Engineer: The target is a putative nucleotidyltransferase substrate binding domain-containing protein from Meiothermus.

Target sequence: MARSALVWTPPLGLLGRIHWEDGRVNLKKGGIAAIVGLARVYALEAGSLARPTLERLRAATQARLLPPGEAEDLSEAFLFLSQLRLRHQLTALLRNQTLSNRVAQAALSPREQQMLRQVFLLIRRAQHNLAARFRLQA

Starting antibody Fv, numbered sequentially along each chain: VH: QVQLVQSGAEVKKPGASVKVSCKASGYDFEVHAINWVRQAPGQGLEWMGLIFFSDGSTNYAQKLQGRVTMTTDTSTSTAYMELRSLRSDDTAVYYCARKYLRLAFEYWGQGTLVTVSS VL: DIQMTQSPSSLSASVGDRVTITCKASQNIGNYVGWYQQKPGKAPKRLIYSASNLQSGVPSRFSGSGSGTEFTLTISNLQPEDFATYYCQQNDDDYYTFGQGTKLEIK

The predicted pose of the binder on its target:
């Protein structure tokens, strides 16, 4: 239940830099799926029947379980990751390549790499906050 | 609650430098960038640049390249903006502001008046 | 740099009026526009983020719309406290440029 939001931690290494595996990073594990899990746990605690991730984050704010600023940030992070994954998968489809959740570092602009780092830092912070709120051990 | 508290007003002569501080308080700001914005008397808002607490990386407005330096002290949760070779048209109120990704600036400091006069 | 062109530069209106402020971007910026209110001697206050999302605590008479290159801030049923200067800002690029501002004055 609540532990499901903590299954995949963001791919951050030393000094909070992205840990690239074979020059790639997974946008789903530790990214999109982590935010989906966080939103689900908070929505359940709020007693909300909302299913879309963004509506779940809004419900959590309305129930005062999640500060409005953190909900805004998680919502923007979710949209950024979703847009980046969609672009990557569309590019792969157009090139007749296997679809994947892994994106190459070389396929990201320096700005996109910085934004992705900010997203993973936020998810790590949010998973820590959730664990502390519900007295969970990672 | 997130708060940005800036250093006090300064009076400088042309050619000098000024260093304005912005102390962040609240829970966790490693994720966010601190942006600097200035406003000359009777004028609009001008973005100057940003810095990240997490790694100290910066991005400066093109017209200020070479004259501005932004730094952080993570032990005190403080960001700094230094503007060198001051001119009278650098007279402005200088603001720090917090930003996440493509969101607009959600929290602003109270502003620091810097007056450059001979 | 992305240029943000804001119009009008000033506007006179009465309490109860509906006003619209327009901002044009020099290139497509999606919906990454913020709107700020600034009163004399004070820091700007965020009203709208991502073109249409209202900041918590901002009255519902404020609304934002637009995408791509053209954006609007609409204030319905103007109140005395709404007379201020308004700025748009692009948030899509590495350089976060502001519109020139619109001073909203009481008629």

Analyst: Every structure and outcome here is a computed prediction, not a laboratory measurement.

Engineer: Is the heavy Leu101Lys variant going to bind the target worse?

Analyst: Yes, far worse by prediction. In CDR-H3, heavy Leu101 nestles against target Glu76, Met115, Gln118 and Val119. With lysine, the model cannot place the antibody reliably. Despite the nearby glutamate, this partly greasy patch probably resists burying a charge.

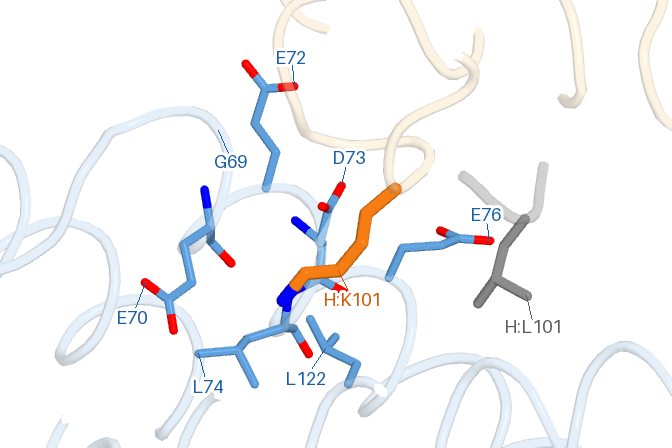
Heavy Leu101Lys overlaid on the baseline pose near target Glu72, Asp73 and Glu76, with the old side chain gray, the new one orange and target residues blue. The close-ups each come from a single predicted structure, whose polar contacts are dashed; the description keeps to bonds found in a majority of the models.

Engineer: How does heavy Tyr100Lys stack up against the baseline on binding?

Analyst: Far behind it in the prediction. This CDR-H3 tyrosine lies against target Asp73, Gln118 and Leu122 and hydrogen-bonds to the Gln118 backbone. Lysine yields no dependable pose, perhaps because a thin, charged chain cannot replace the ring's broad surface.

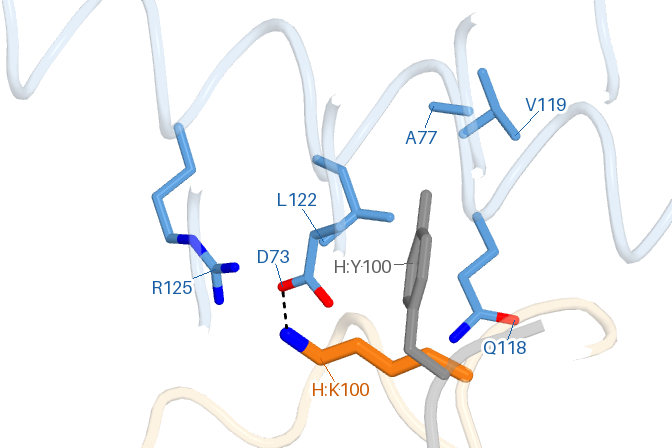
Heavy Tyr100Lys near target Asp73, Gln118 and Leu122.

Engineer: If we make heavy Tyr100Arg, do we lose affinity?

Analyst: Yes, predicted affinity falls steeply, and the pose is again uncertain. Arginine could in principle pair with target Asp73, but the ring's fit against target Gln118 and Leu122 seems to matter more.

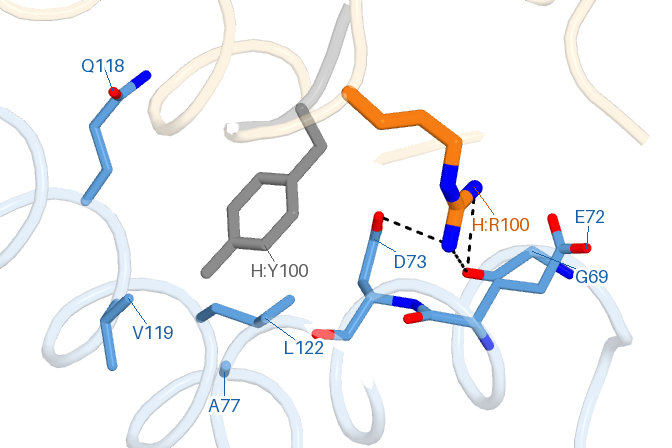
Heavy Tyr100Arg near target Asp73, Val119 and Leu122.

Engineer: Is heavy Phe52Val likely to make the antibody stickier?

Analyst: No, it is predicted to be much less sticky. Heavy Phe52, in CDR-H2, rests on target Gln114 and Gln118. Valine gives no trustworthy complex and is probably too short to cover those glutamines.

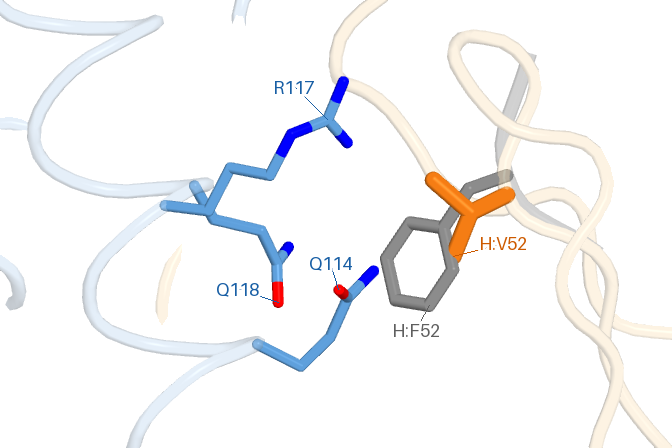
Heavy Phe52Val overlaid on the baseline pose near target Gln114, Arg117 and Gln118.

Engineer: Is light Asp93Asn going to bind worse?

Analyst: Yes, the prediction is far worse. Light Asp93, in CDR-L3, makes a backbone hydrogen bond with target Arg111, whereas asparagine keeps no stable contact. The antibody shifts: heavy Leu101 gains target Ala77, but heavy Val31, His32 and Ser54 lose contacts with target Leu122, Asp73 and Arg117, respectively. The contacts don't explain why so small a change travels so far.

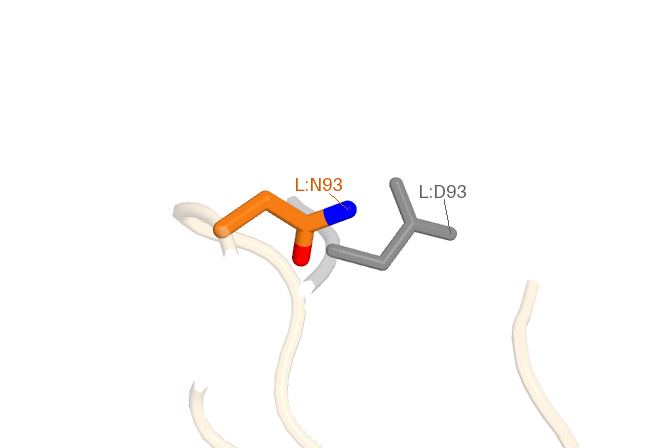
Light Asp93Asn with the old antibody overlaid on the new pose and no target residue close enough to draw.

Engineer: How does light Asp92Tyr compare with the baseline?

Analyst: It is predicted to fall far behind. Light Asp92 also bonds to target Arg111 through backbone, and tyrosine has no lasting contact. The pose moves, separating heavy Ser54 from target Arg117 and heavy Leu101 from target Gln118. The bulky ring may disturb how CDR-L3 sits.

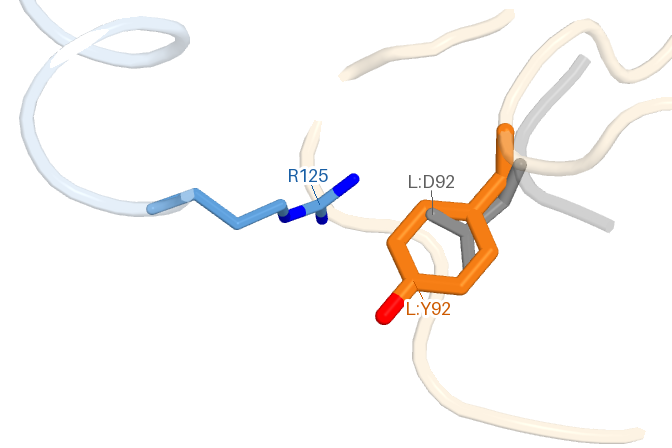
Light Asp92Tyr near target Arg125, with the old antibody overlaid on the new pose.

Engineer: If we make heavy Leu103Ile, do we lose affinity?

Analyst: Yes, the computed loss is large. This CDR-H3 leucine leans on target Glu72 and Glu76, and isoleucine leaves the docking unresolved. They are the same size, so branching nearer the backbone may spoil the fit or the loop's shape.

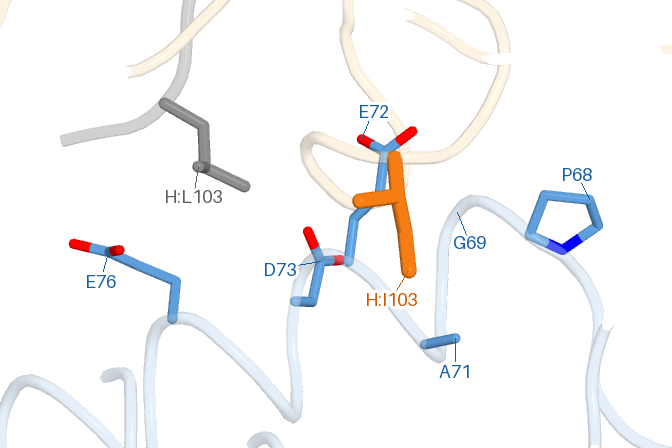
Heavy Leu103Ile overlaid on the baseline pose near target Glu72, Asp73 and Glu76.

Engineer: Is heavy Leu101Trp likely to make it stickier?

Analyst: No, far less sticky in the model, with no convincing pose. Tryptophan is probably too large for leucine's place between target Glu76, Met115 and Val119. Together with the lysine result, this suggests the site needs both nonpolar character and modest size.

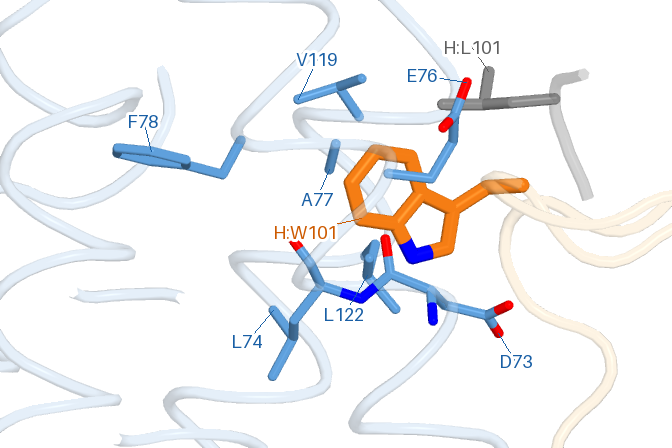
Heavy Leu101Trp overlaid on the baseline pose near target Glu76, Ala77 and Val119.

Engineer: Is light Tyr32His going to bind worse?

Analyst: Yes, it is expected to bind far worse. This CDR-L1 tyrosine only grazes target Glu76 and Gln83, yet histidine gives no reliable complex. Such faint contacts don't account for the loss, though the ring might support neighboring loops.

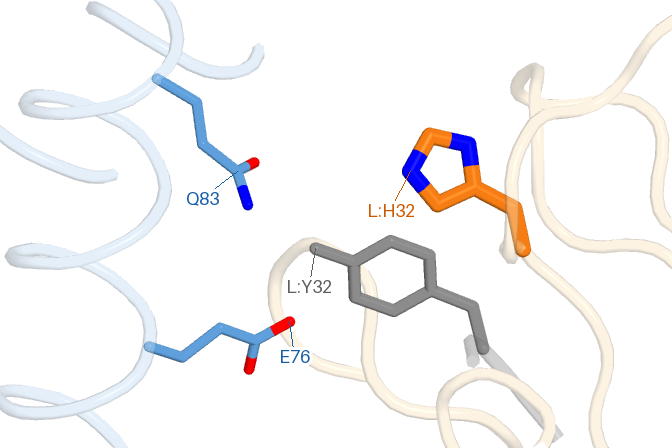
Light Tyr32His near target Glu76 and Gln83.

Engineer: Where does heavy Val31Ala stand against the baseline?

Analyst: Far behind, as modelled. In CDR-H1, heavy Val31 touches target Leu121 and Leu122 and makes a backbone hydrogen bond to target Gln118. With alanine the pose is uncertain. It could still make that bond, so lost hydrophobic contact is the likelier cause.

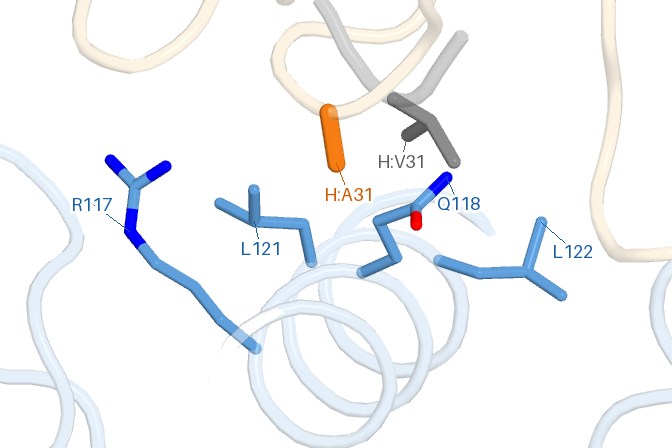
Heavy Val31Ala overlaid on the baseline pose near target Gln118, Leu121 and Leu122.

Engineer: If we make light Asp94Ser, do we lose affinity?

Analyst: Yes, predicted affinity drops sharply. Light Asp94, in CDR-L3, lies against target Arg111 and forms a salt bridge with it. Neutral serine cannot supply that pairing, which may be why no clear pose emerges.

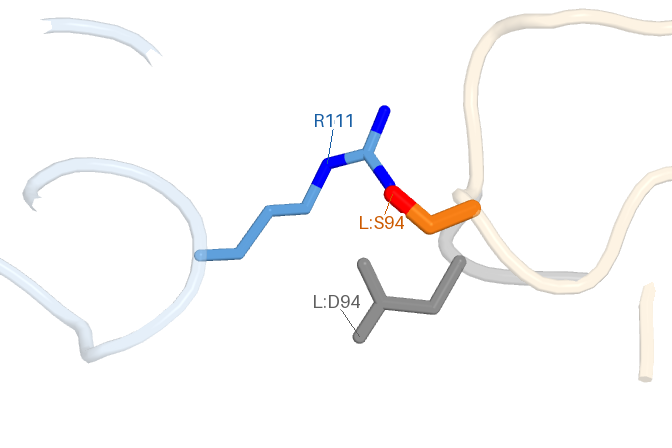
Light Asp94Ser overlaid on the baseline pose near target Arg111.

Engineer: Is heavy Tyr100Phe likely to make it stickier?

Analyst: Yes, it is predicted to be stickier, and it becomes the baseline. Removing the hydroxyl gives up the hydrogen bond to the target Gln118 backbone. However, the ring keeps target Asp73, Gln118 and Leu122 and adds Glu76, Ala77 and Val119, while heavy Leu101 reaches target Phe80. A nonpolar ring apparently settles better between these helices, consistent with the poor showing of lysine and arginine.

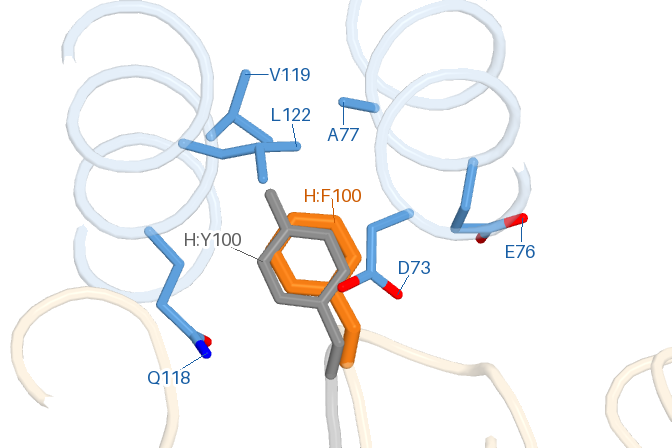
Heavy Tyr100Phe among target Asp73, Glu76, Ala77, Gln118, Val119 and Leu122.

Engineer: Is heavy Asp28Phe, on that baseline, going to bind worse?

Analyst: Yes, worse by prediction, so aspartate stays. In CDR-H1 it rests against target Arg125 and forms a salt bridge, while phenylalanine finds no consistent partner. The pose shifts, taking heavy Val31 off target Leu122 and heavy Phe100 off target Ala77. The charge pair may help position this edge.

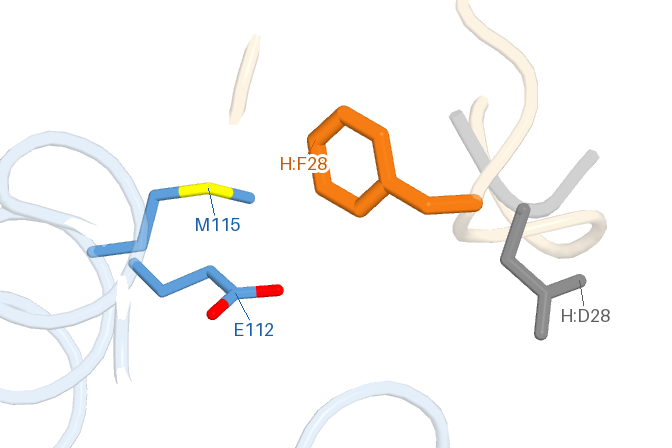
Heavy Asp28Phe near target Glu112 and Met115, with the old antibody overlaid on the new pose.

Engineer: How does heavy Tyr107Gly stack up?

Analyst: Roughly level in predicted binding, and it is not kept. Neither residue at this CDR-H3 position holds a contact with the target, which plausibly explains the tolerance. Elsewhere, heavy Ser57 gains a hydrogen bond to target Gln114 without evident benefit.

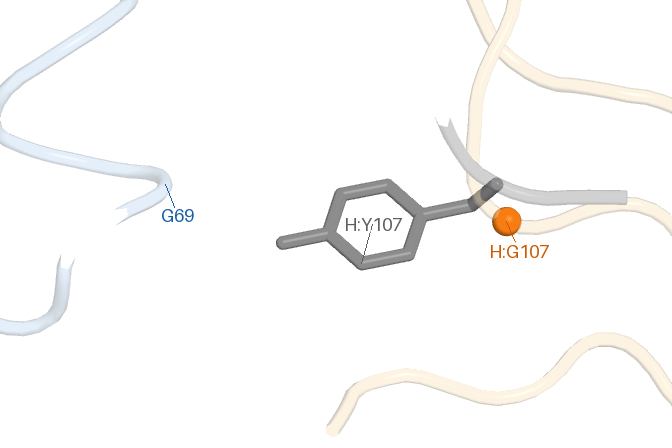
Heavy Tyr107Gly near target Gly69.

Engineer: If we make heavy His32Tyr, do we lose affinity?

Analyst: No, we gain predicted affinity, and it joins heavy Phe100 in the baseline. This CDR-H1 histidine hydrogen-bonds to target Asp73. Tyrosine keeps such a bond and also presses against the aspartate, so the closer fit probably helps. The bond from heavy Ser57 to target Gln114 appears again, but it brought no clear gain in the previous variant.

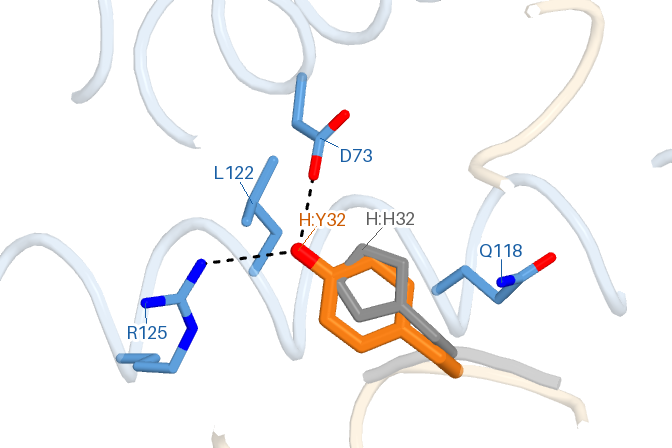
Heavy His32Tyr near target Asp73, Gln118 and Leu122.

Engineer: Is light Asp93Ser likely to make it stickier?

Analyst: No, predicted binding is about unchanged, so the baseline stands. By now light Asp93 only brushes target Arg111. Serine makes a backbone hydrogen bond with that arginine, but light Asp94 loses its salt bridge to it, perhaps an even trade. Charge at light position 93 therefore seems dispensable here, although asparagine fared badly in the starting design.

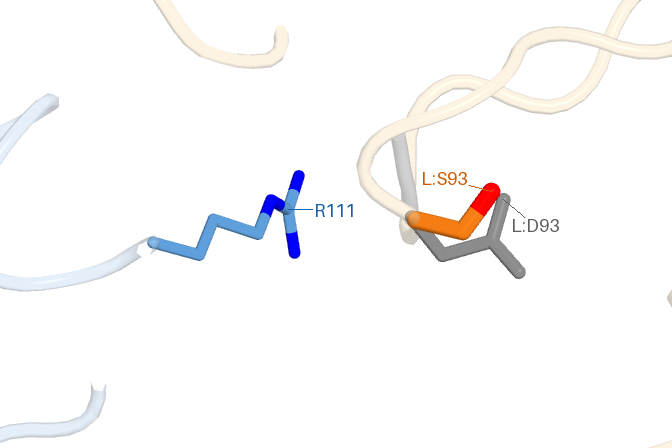
Light Asp93Ser near target Arg111.

Engineer: Is heavy Glu106Asp going to bind worse?

Analyst: No, about equally in the prediction, and it is not adopted. This CDR-H3 glutamate sits near target Glu72, and aspartate sits near target Asp73 instead, so the repulsion probably just moves. Heavy Arg98 loses its salt bridge to target Asp73, and heavy Glu30 and Phe100 lose touch with target Leu121 and Glu76, respectively, at little apparent cost.

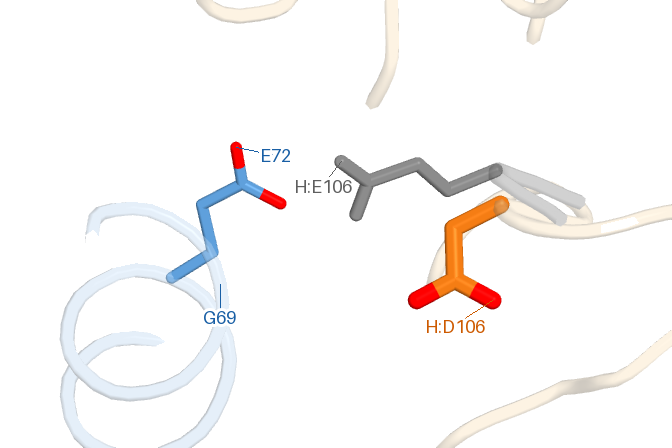
Heavy Glu106Asp near target Gly69 and Glu72.

Engineer: Which design comes out best overall?

Analyst: Heavy His32Tyr/Tyr100Phe, with the light chain unchanged. It is predicted to bind far better than the starting design, and its interface is modelled with confidence.

Final sequence: VH: QVQLVQSGAEVKKPGASVKVSCKASGYDFEVYAINWVRQAPGQGLEWMGLIFFSDGSTNYAQKLQGRVTMTTDTSTSTAYMELRSLRSDDTAVYYCARKFLRLAFEYWGQGTLVTVSS VL: DIQMTQSPSSLSASVGDRVTITCKASQNIGNYVGWYQQKPGKAPKRLIYSASNLQSGVPSRFSGSGSGTEFTLTISNLQPEDFATYYCQQNDDDYYTFGQGTKLEIK

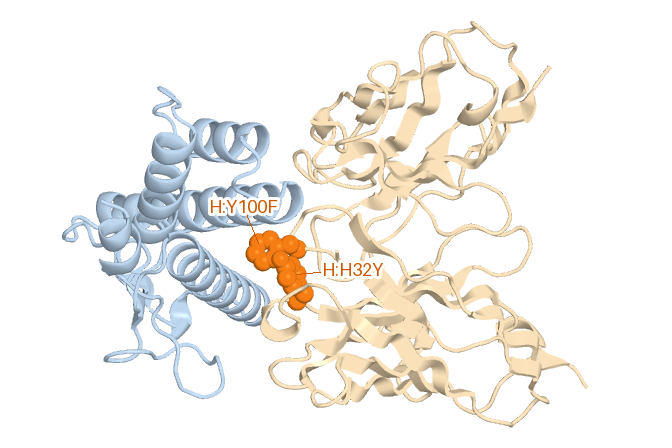
The whole final complex, with the target pale blue, the antibody pale orange and the side chains that differ from the start as orange spheres.

Engineer: What does this target want from a binder?

Analyst: The predictions favor closely fitting nonpolar side chains against the target helices bearing Asp73 to Phe80 and Gln114 to Leu122. That means phenylalanine at heavy 100 and 52, leucine at heavy 101 and 103, and valine at heavy 31. Tyrosine at heavy 32 both touches and hydrogen-bonds to target Asp73, and light Tyr32 is worth keeping despite its faint contact.

Around that core, they favor acids facing the target's arginines: light Asp94 at Arg111 and heavy Asp28 at Arg125. Heavy Asp55 and Glu30 pair with target Arg117 and Arg124, though neither is varied here.

They disfavor positive charges at heavy 100 or 101, shrinking heavy 31 or 52, enlarging heavy 101, isoleucine at heavy 103, tyrosine at light 92 and asparagine at light 93. Even conservative swaps can be costly, so the exact shape seems to matter as much as the chemistry.